Mutations in a minibinder against a Bacteroidota AraC/XylS-type protein

The target was an HTH araC/xylS-type domain-containing protein from Bacteroidota.

Target sequence: MLTIYNQTERISSNFKKLIFQNNFLESPSFFAKKLNISTSHLNDCVNSNTGKSVTYWLQNAMIVEAQRLLYYTDNDVKEIAYNLGFEDHSYFSRLFKKISNETPLSFRRKFRE

Starting binder sequence: NDDDDDDDDDDDDDDDDDDDDDDDDRKSSAEKFLKNLMTQLDFYMDEYWEILENPGSDSAYELPILLKKIERLMEMAFDVLKHLSQ

Computed backbone of the complex, before any changes:
């Protein structure tokens, strides 16, 4: 009989591996499918292990990369959205504002004069 | 002169108040950025320790990728801390 502890740690570790291998723009169902488990089970494991949801980690990884590009490059917001894999740069800007409480351009202005 | 229309661009107009408060907003944005970086860094560091404690057949492939992510996050966090110190 597998312990819940071992399965939770293994599933969460495999999720983290997919994240640091740049899969953070995929949906939670992509990860669940890749790991051969249900989306609900994946989220339970990740929540138990990390205290935060699968969606949280996908959004945080995306936001950190977006903020890096805004901080270190002169790419415009449309280019950044496309580099991150968004088909619609307006959707990217709305999601960025929802998560970080400011627009991409406002973030850049605050760090770069 | 015209100006009622113009006002409008003026939310425009009042960038001057924004300018006056930019340092505080910049520090608040830098603190949020740092929080997001440190949260992601902790997430990757926990996995680094897990791989070291429970190595698998793919660990030799996975560790360099993970260490590069950690290094990049640490570099960004350092840059943000320098920004906050100004």
């Amino acid at each position: 009989m597998l312990t819940i502890y071992n399965q939770t740690e293994r599933i969460s570790s495999n999720f983290k591996k997919l994240i640091f291998q740049n899969n953070f723009l995929e949906s939670p169902s992509f990860f669940a499918k890749k790991l051969n488990i249900s989306t609900s089970h994946l989220n339970d494991c990740v929540n138990s292990n990390t205290g935060k949801s699968v969606t949280y980690w996908l959004q945080n990884a995306m936001i950190v990369e977006a903020q890096r590009l805004l901080y270190y490059t002169d790419n415009d917001v449309k280019e950044i959205a496309y580099n991150l894999g968004f088909e619609d740069h307006s959707y990217f800007s709305r999601l960025f504002k929802k998560i970080s409480n400011e627009t991409p351009l406002s973030f850049r202005r605050k760090f770069r004069e | 002169n015209d100006d009622d229309d113009d006002d409008d661009d003026d939310d425009d107009d009042d960038d001057d108040d924004d300018d006056d408060d930019d340092d505080d907003d910049r520090k608040s944005s830098a603190e949020k950025f740092l929080k997001n970086l440190m949260t992601q860094l902790d997430f990757y560091m926990d996995e680094y320790w897990e791989i070291l404690e429970n190595p698998g057949s793919d660990s030799a492939y996975e560790l360099p990728i993970l260490l590069k992510k950690i290094e990049r996050l640490m570099e960004m966090a350092f840059d943000v801390l320098k920004h906050l110190s100004q």

All structures and binding effects described here were predicted by computation, and none was measured in a laboratory.

Introduced into the starting design, D46Q and I65M greatly impaired predicted binding. Binder residue 46 only grazed target Lys16 before and after, and Met65 lay against target Phe20 as Ile65 had. Elsewhere, binder Asn36, Phe43 and Tyr44 lost contacts with target Asn60, Phe15 and Ile19, respectively, although new salt bridges formed. These losses along the first helix may have mattered, but the mutated sites offered little explanation.

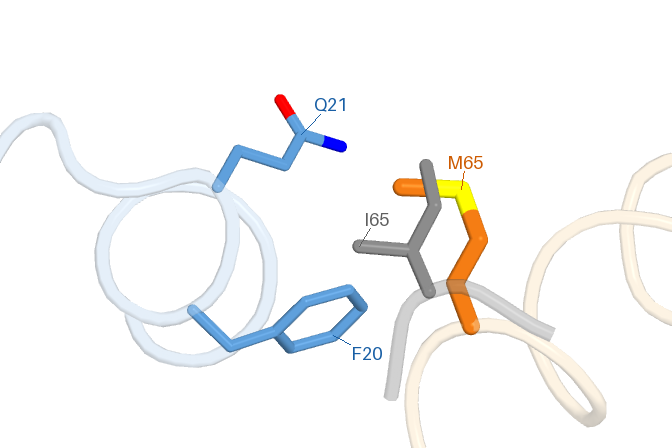
I65M near target Phe20 and Gln21, with the old side chain in gray, the new one in orange and target residues in blue. These views use one predicted model apiece and draw its polar contacts as dashes; the description keeps to bonds found in a majority of the models.

N36Q and M76E rendered the starting design far less potent in predicted binding. Binder Asn36 had made a backbone hydrogen bond with target Asn60, and Met76, in the second helix, had rested on target Arg68 and Tyr72. The mutant could not be placed reliably on the target, so its contacts were unknown.

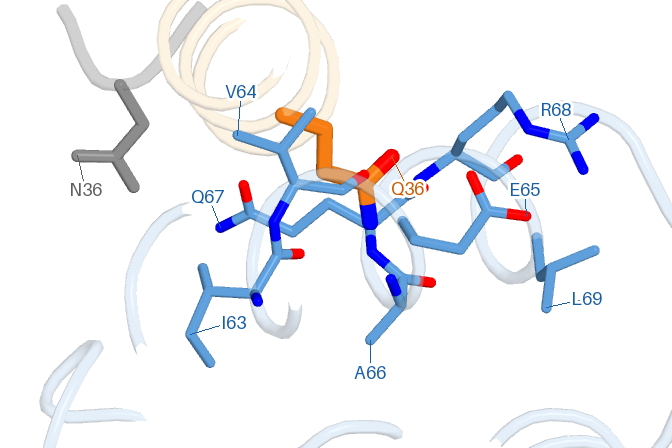
N36Q overlaid on the earlier design's pose, near target Ile63, Val64 and Gln67.

Predicted binding after E62D and M76L was reduced relative to the starting design. The shorter binder Asp62 kept contact with target Phe20 but lost the packing and salt bridge that Glu62 had made with target Lys17. Binder Leu76 still met target Arg68 and Tyr72 and also reached Tyr71. The binder shifted, and its Ile51 left Lys17 as well, suggesting that losses around this lysine outweighed the gains.

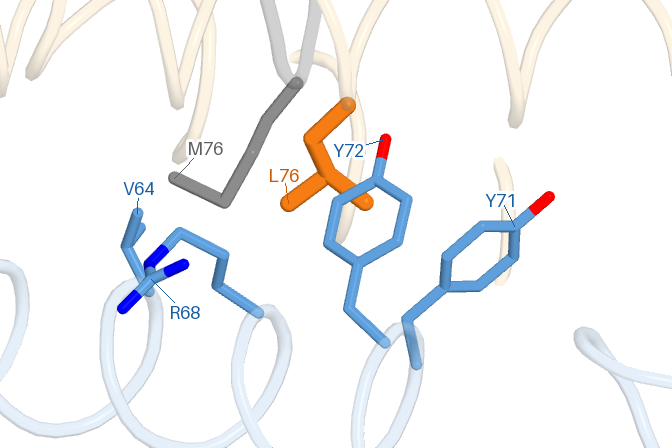
M76L beside target Arg68, Tyr71 and Tyr72.

Swapped into the starting design, Q40Y and E47D sharply weakened modelled binding. In the first helix, binder Gln40 had hydrogen-bonded to target Asn60 and touched Ala61, while Glu47 had hydrogen-bonded to target Ser13 and lain along Lys16 and Lys17. No dependable pose emerged. A rigid aromatic ring may have crowded the first site, or aspartate may have fallen short at the second.

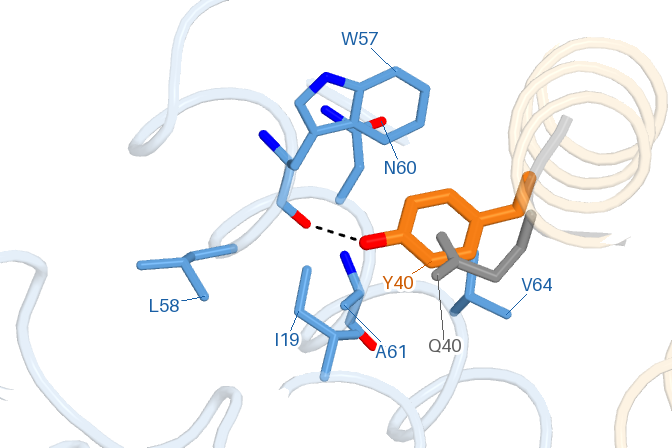
Q40Y among target Trp57, Asn60, Ala61 and Val64.

E62R and I65K made the starting design a much weaker predicted binder. Binder Glu62 had paired with target Lys17, and both Glu62 and Ile65 had covered target Phe20. The mutant's position on the target was uncertain. Placing positive charges near Lys17, while giving up a salt bridge and a hydrophobic side chain, was a plausible cause.

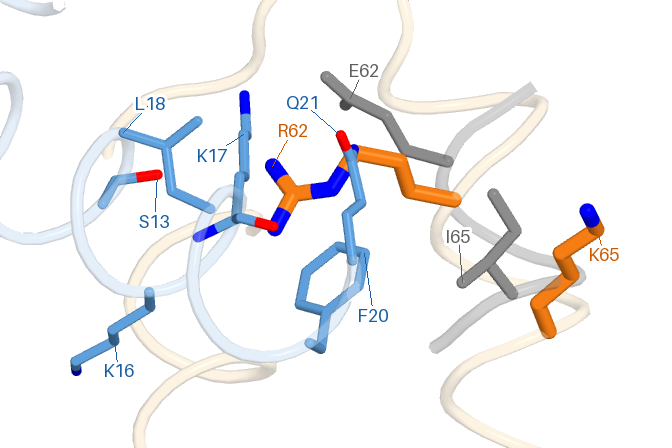
E62R and I65K overlaid on the earlier design's pose, near target Lys17 and Phe20.

Computed binding after N54H and M76D was improved over the starting design, and both mutations were carried forward. In the loop between the binder's helices, His54 packed against target Tyr5, where Asn54 had made no stable contact. Binder Asp76 kept methionine's contacts with target Arg68 and Tyr72 and added a hydrogen bond to Tyr72. Either site could have supplied the gain. Negative charge at position 76 was probably not a sufficient explanation, since the mutant containing glutamate there had fared badly.

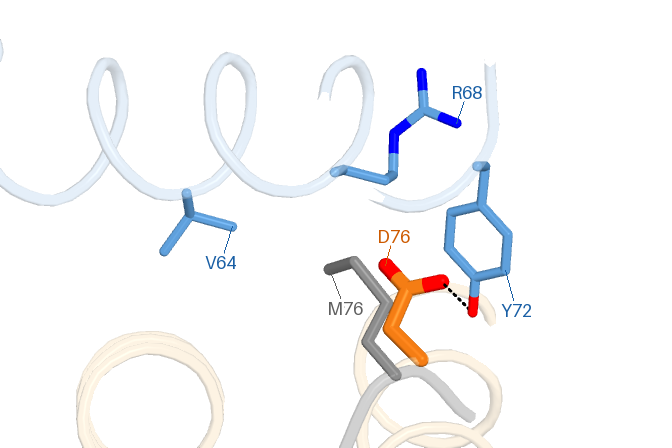
M76D beside target Arg68 and Tyr72.

Added to the best design so far, S29Q and E50S severely impaired predicted binding. Binder Gln29 retained contact with target Phe107 and reached Lys110, but lost the hydrogen bond from Ser29 to target Glu102. Binder Glu50 had packed against target Tyr5, whereas Ser50 only brushed Tyr5 and Ser13. Removing a negative charge near target Glu9 apparently did not compensate for the lost bond and packing.

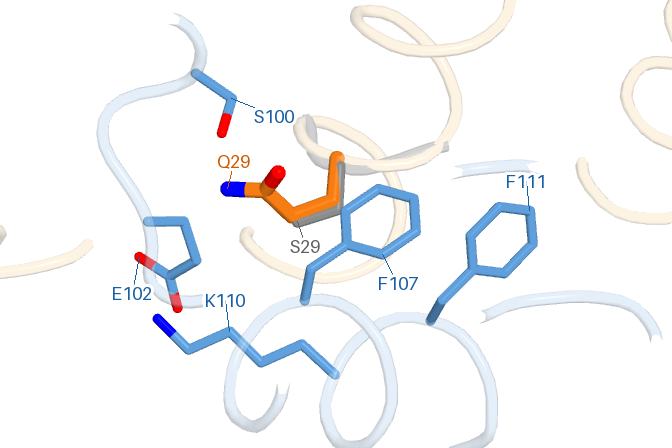
S29Q near target Glu102, Phe107 and Lys110.

Q40N and R72P left the best design so far much less potent in modelled binding. Binder Asn40 still hydrogen-bonded to target Asn60 but no longer reached Ala61. Binder Pro72 lost the salt bridge from Arg72 to target Glu65 and scarcely met Arg68. The pose moved, and binder Phe43, Tyr44 and His54 lost contacts. Proline, which lacks a backbone amide hydrogen, may have distorted the second helix, although the shorter residue 40 could also have contributed.

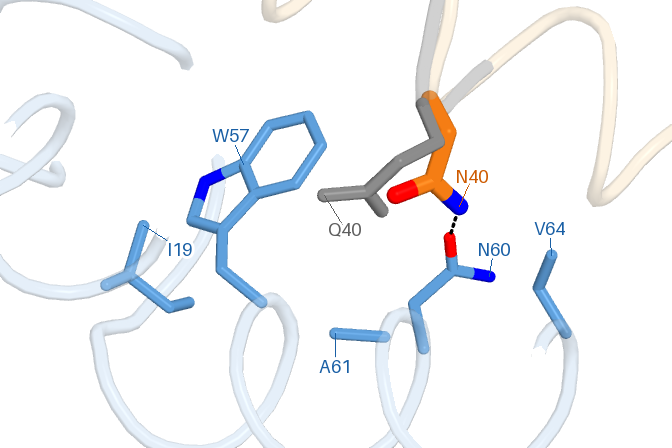
Q40N near target Trp57, Asn60 and Ala61.

Predicted binding after F33W and Q40M was stronger than that of the best design so far, and this mutant took its place. Binder Trp33 kept phenylalanine's contacts with target Gln67, Tyr71 and Phe107 and also touched Phe111. Binder Met40 gave up glutamine's hydrogen bond to target Asn60 but packed against Trp57, Asn60, Ala61 and Val64. Fuller coverage of these largely nonpolar surfaces probably outweighed the hydrogen bonds lost here and at binder Lys32 and Asn36. Neither mutation was tested alone.

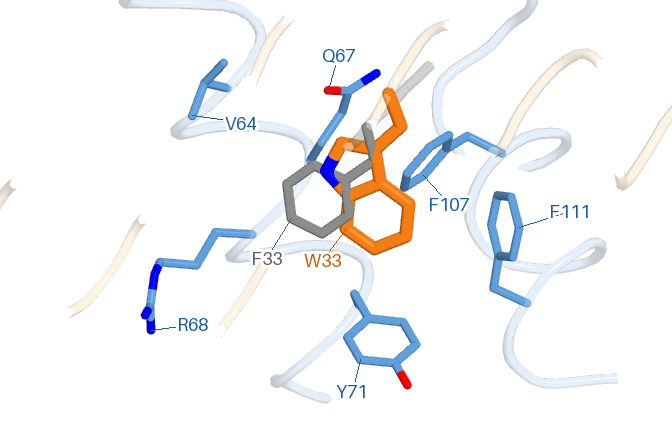
F33W among target Gln67, Tyr71, Phe107 and Phe111.

Swapped into the best design so far, S29P and E50K lowered predicted binding. Binder Pro29 packed against target Phe107, Lys110 and Phe111 but could not keep serine's hydrogen bond to Glu102. Binder Lys50 formed a salt bridge with target Glu9, which Glu50 had only skirted, but came near the positively charged Lys16. Binder Asp25 and Arg26 also lost their hold on target Lys110, suggesting that proline had disturbed the start of the first helix.

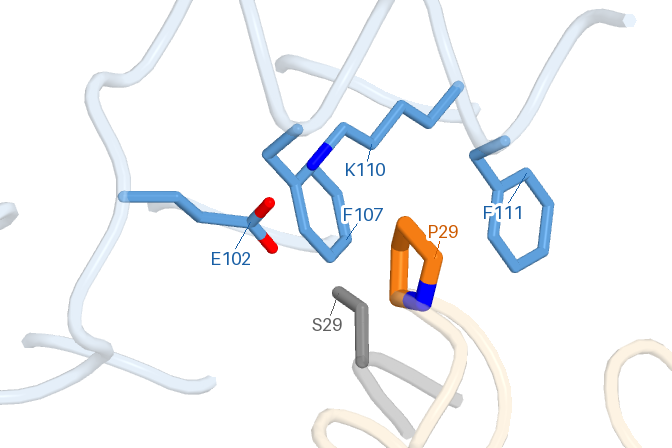
S29P near target Glu102, Phe107, Lys110 and Phe111.

D19G and N36Q rendered the best design so far neither more nor less potent in predicted binding, and were not retained. Position 19, in the binder's aspartate-rich N-terminal tail, had no lasting target contact in either form. Binder Gln36 exchanged asparagine's backbone hydrogen bond and packing at target Asn60 for a hydrogen bond to Gln67. This tolerance pointed toward M76E as the cause of the earlier large loss, although the background had since changed.

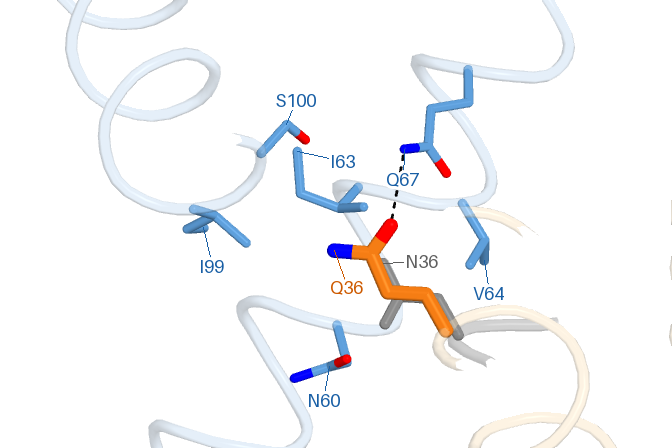
N36Q near target Asn60, Ile63 and Gln67.

Modelled binding after D17P and R72Q was essentially unchanged, and the best design so far was kept. Binder residue 17 made no persistent contact before or after. Binder Gln72 packed against target Arg68, as Arg72 had, while replacing a like-charge approach with a backbone hydrogen bond. This apparently favorable exchange brought no evident gain, but suggested that arginine was dispensable here.

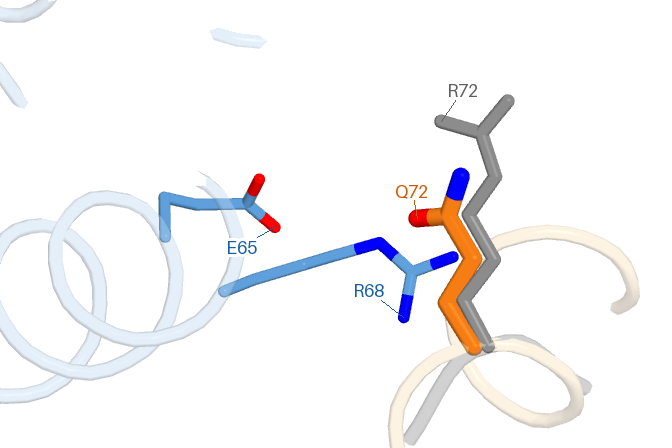
R72Q beside target Glu65 and Arg68.

Placed in the best design so far, D18F and F43L did not appreciably alter predicted binding and were set aside. Binder residue 18 remained without a stable partner. Binder Leu43 kept phenylalanine's contacts with target Lys16 and Trp57, lost Phe15 and Ile19, and gained Thr50. A smaller aliphatic side chain thus seemed an adequate substitute for the ring.

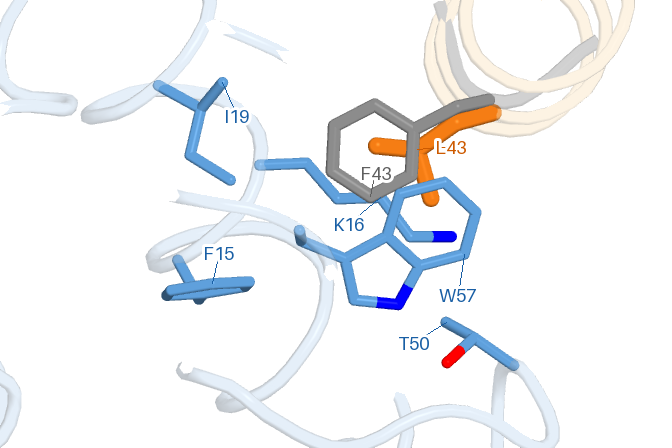
F43L among target Phe15, Lys16, Ile19, Thr50 and Trp57.

D15A and D18F made the best design so far no more or less potent in computed binding, and neither was adopted. Both positions lay in the binder's tail and had no consistent target contact before or after, which probably explained why removing their charges mattered so little.

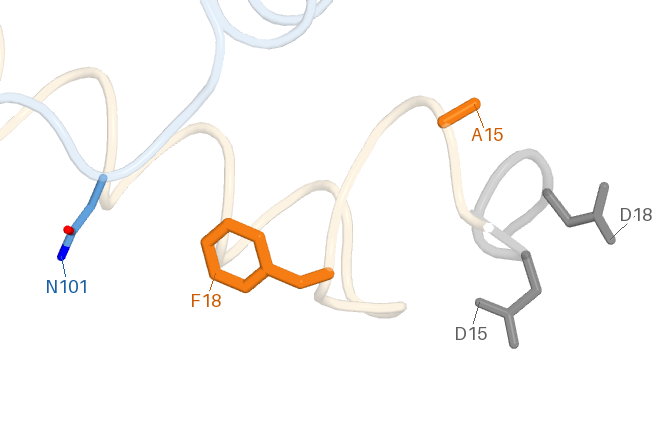
D15A and D18F with target Asn101, the old binder overlaid on the new pose.

Predicted binding after D20G and N36Q was about level with the best design so far, which remained in place. Neither aspartate nor glycine at binder position 20 engaged the target steadily. Binder Gln36 again traded contacts with target Asn60 for a hydrogen bond to Gln67, consistent with either amide being acceptable in this background.

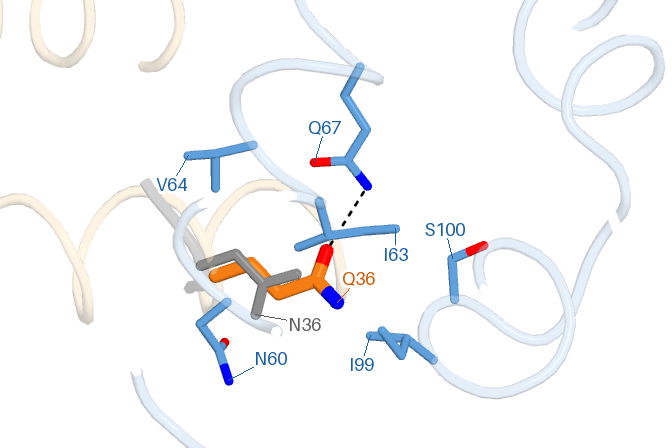
N36Q beside target Asn60, Val64 and Gln67.

Swapped into the best design so far, S29R and N36Y greatly impaired predicted binding and were discarded. Binder Ser29 had hydrogen-bonded to target Glu102 and touched Phe111, while Asn36 had lain against target Asn60. The mutant had no trustworthy pose. Either bulky replacement may have crowded the interface, and arginine would also have brought positive charge near target Lys110.

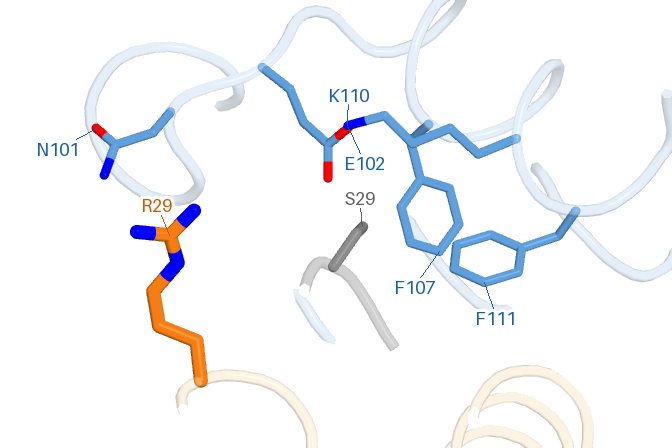
S29R overlaid on the earlier design's pose, near target Glu102, Lys110 and Phe111.

The best design overall carried F33W, Q40M, N54H and M76D. It was predicted to bind better than the starting design, with a confidently modelled interface. In that model, binder Asp76 also formed a salt bridge with target Arg68, whereas His54 was no longer among the interface residues.

Final binder sequence: NDDDDDDDDDDDDDDDDDDDDDDDDRKSSAEKWLKNLMTMLDFYMDEYWEILEHPGSDSAYELPILLKKIERLMEDAFDVLKHLSQ

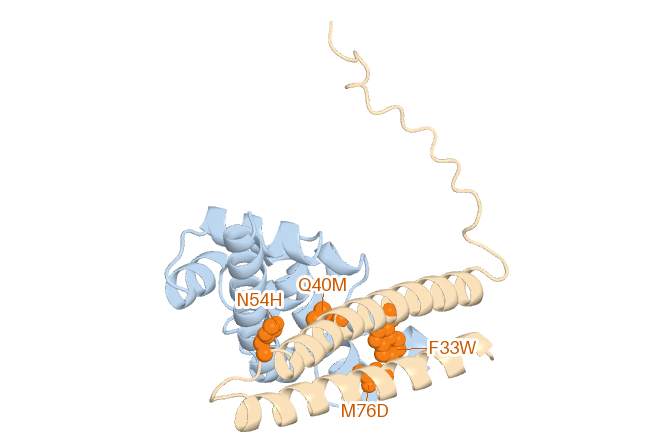
The final complex, with the target in pale blue, the binder in pale orange and side chains that differ from the start as orange spheres.

Overall, the predictions favored hydrophobic side chains along the binder's first helix: tryptophan at 33 against target Tyr71, Phe107 and Phe111, flexible methionine at 40 against Trp57, Ala61 and Val64, and phenylalanine or leucine at 43 against Trp57. Binder Tyr44, Ile51, Ile65 and Leu66 covered target Phe20. Around these contacts, they favored the binder's small Ser29 for its bond to target Glu102, an amide at 36, glutamates at 47 and 62 reaching target Lys17, and aspartate at 76 beside target Arg68 and Tyr72. Binder position 72 accepted arginine or glutamine, and the tail positions tested made little difference.

The predictions disfavored mutants that replaced binder Ser29 or Glu50, put proline in a helix, placed tyrosine at 36 or 40, shortened residues 40, 47 or 62, or added positive charge near target Lys17. Mutants with methionine at 65, or glutamate or leucine at 76, also fared worse. Because mutations were made in pairs, these preferences for individual positions remained inferences.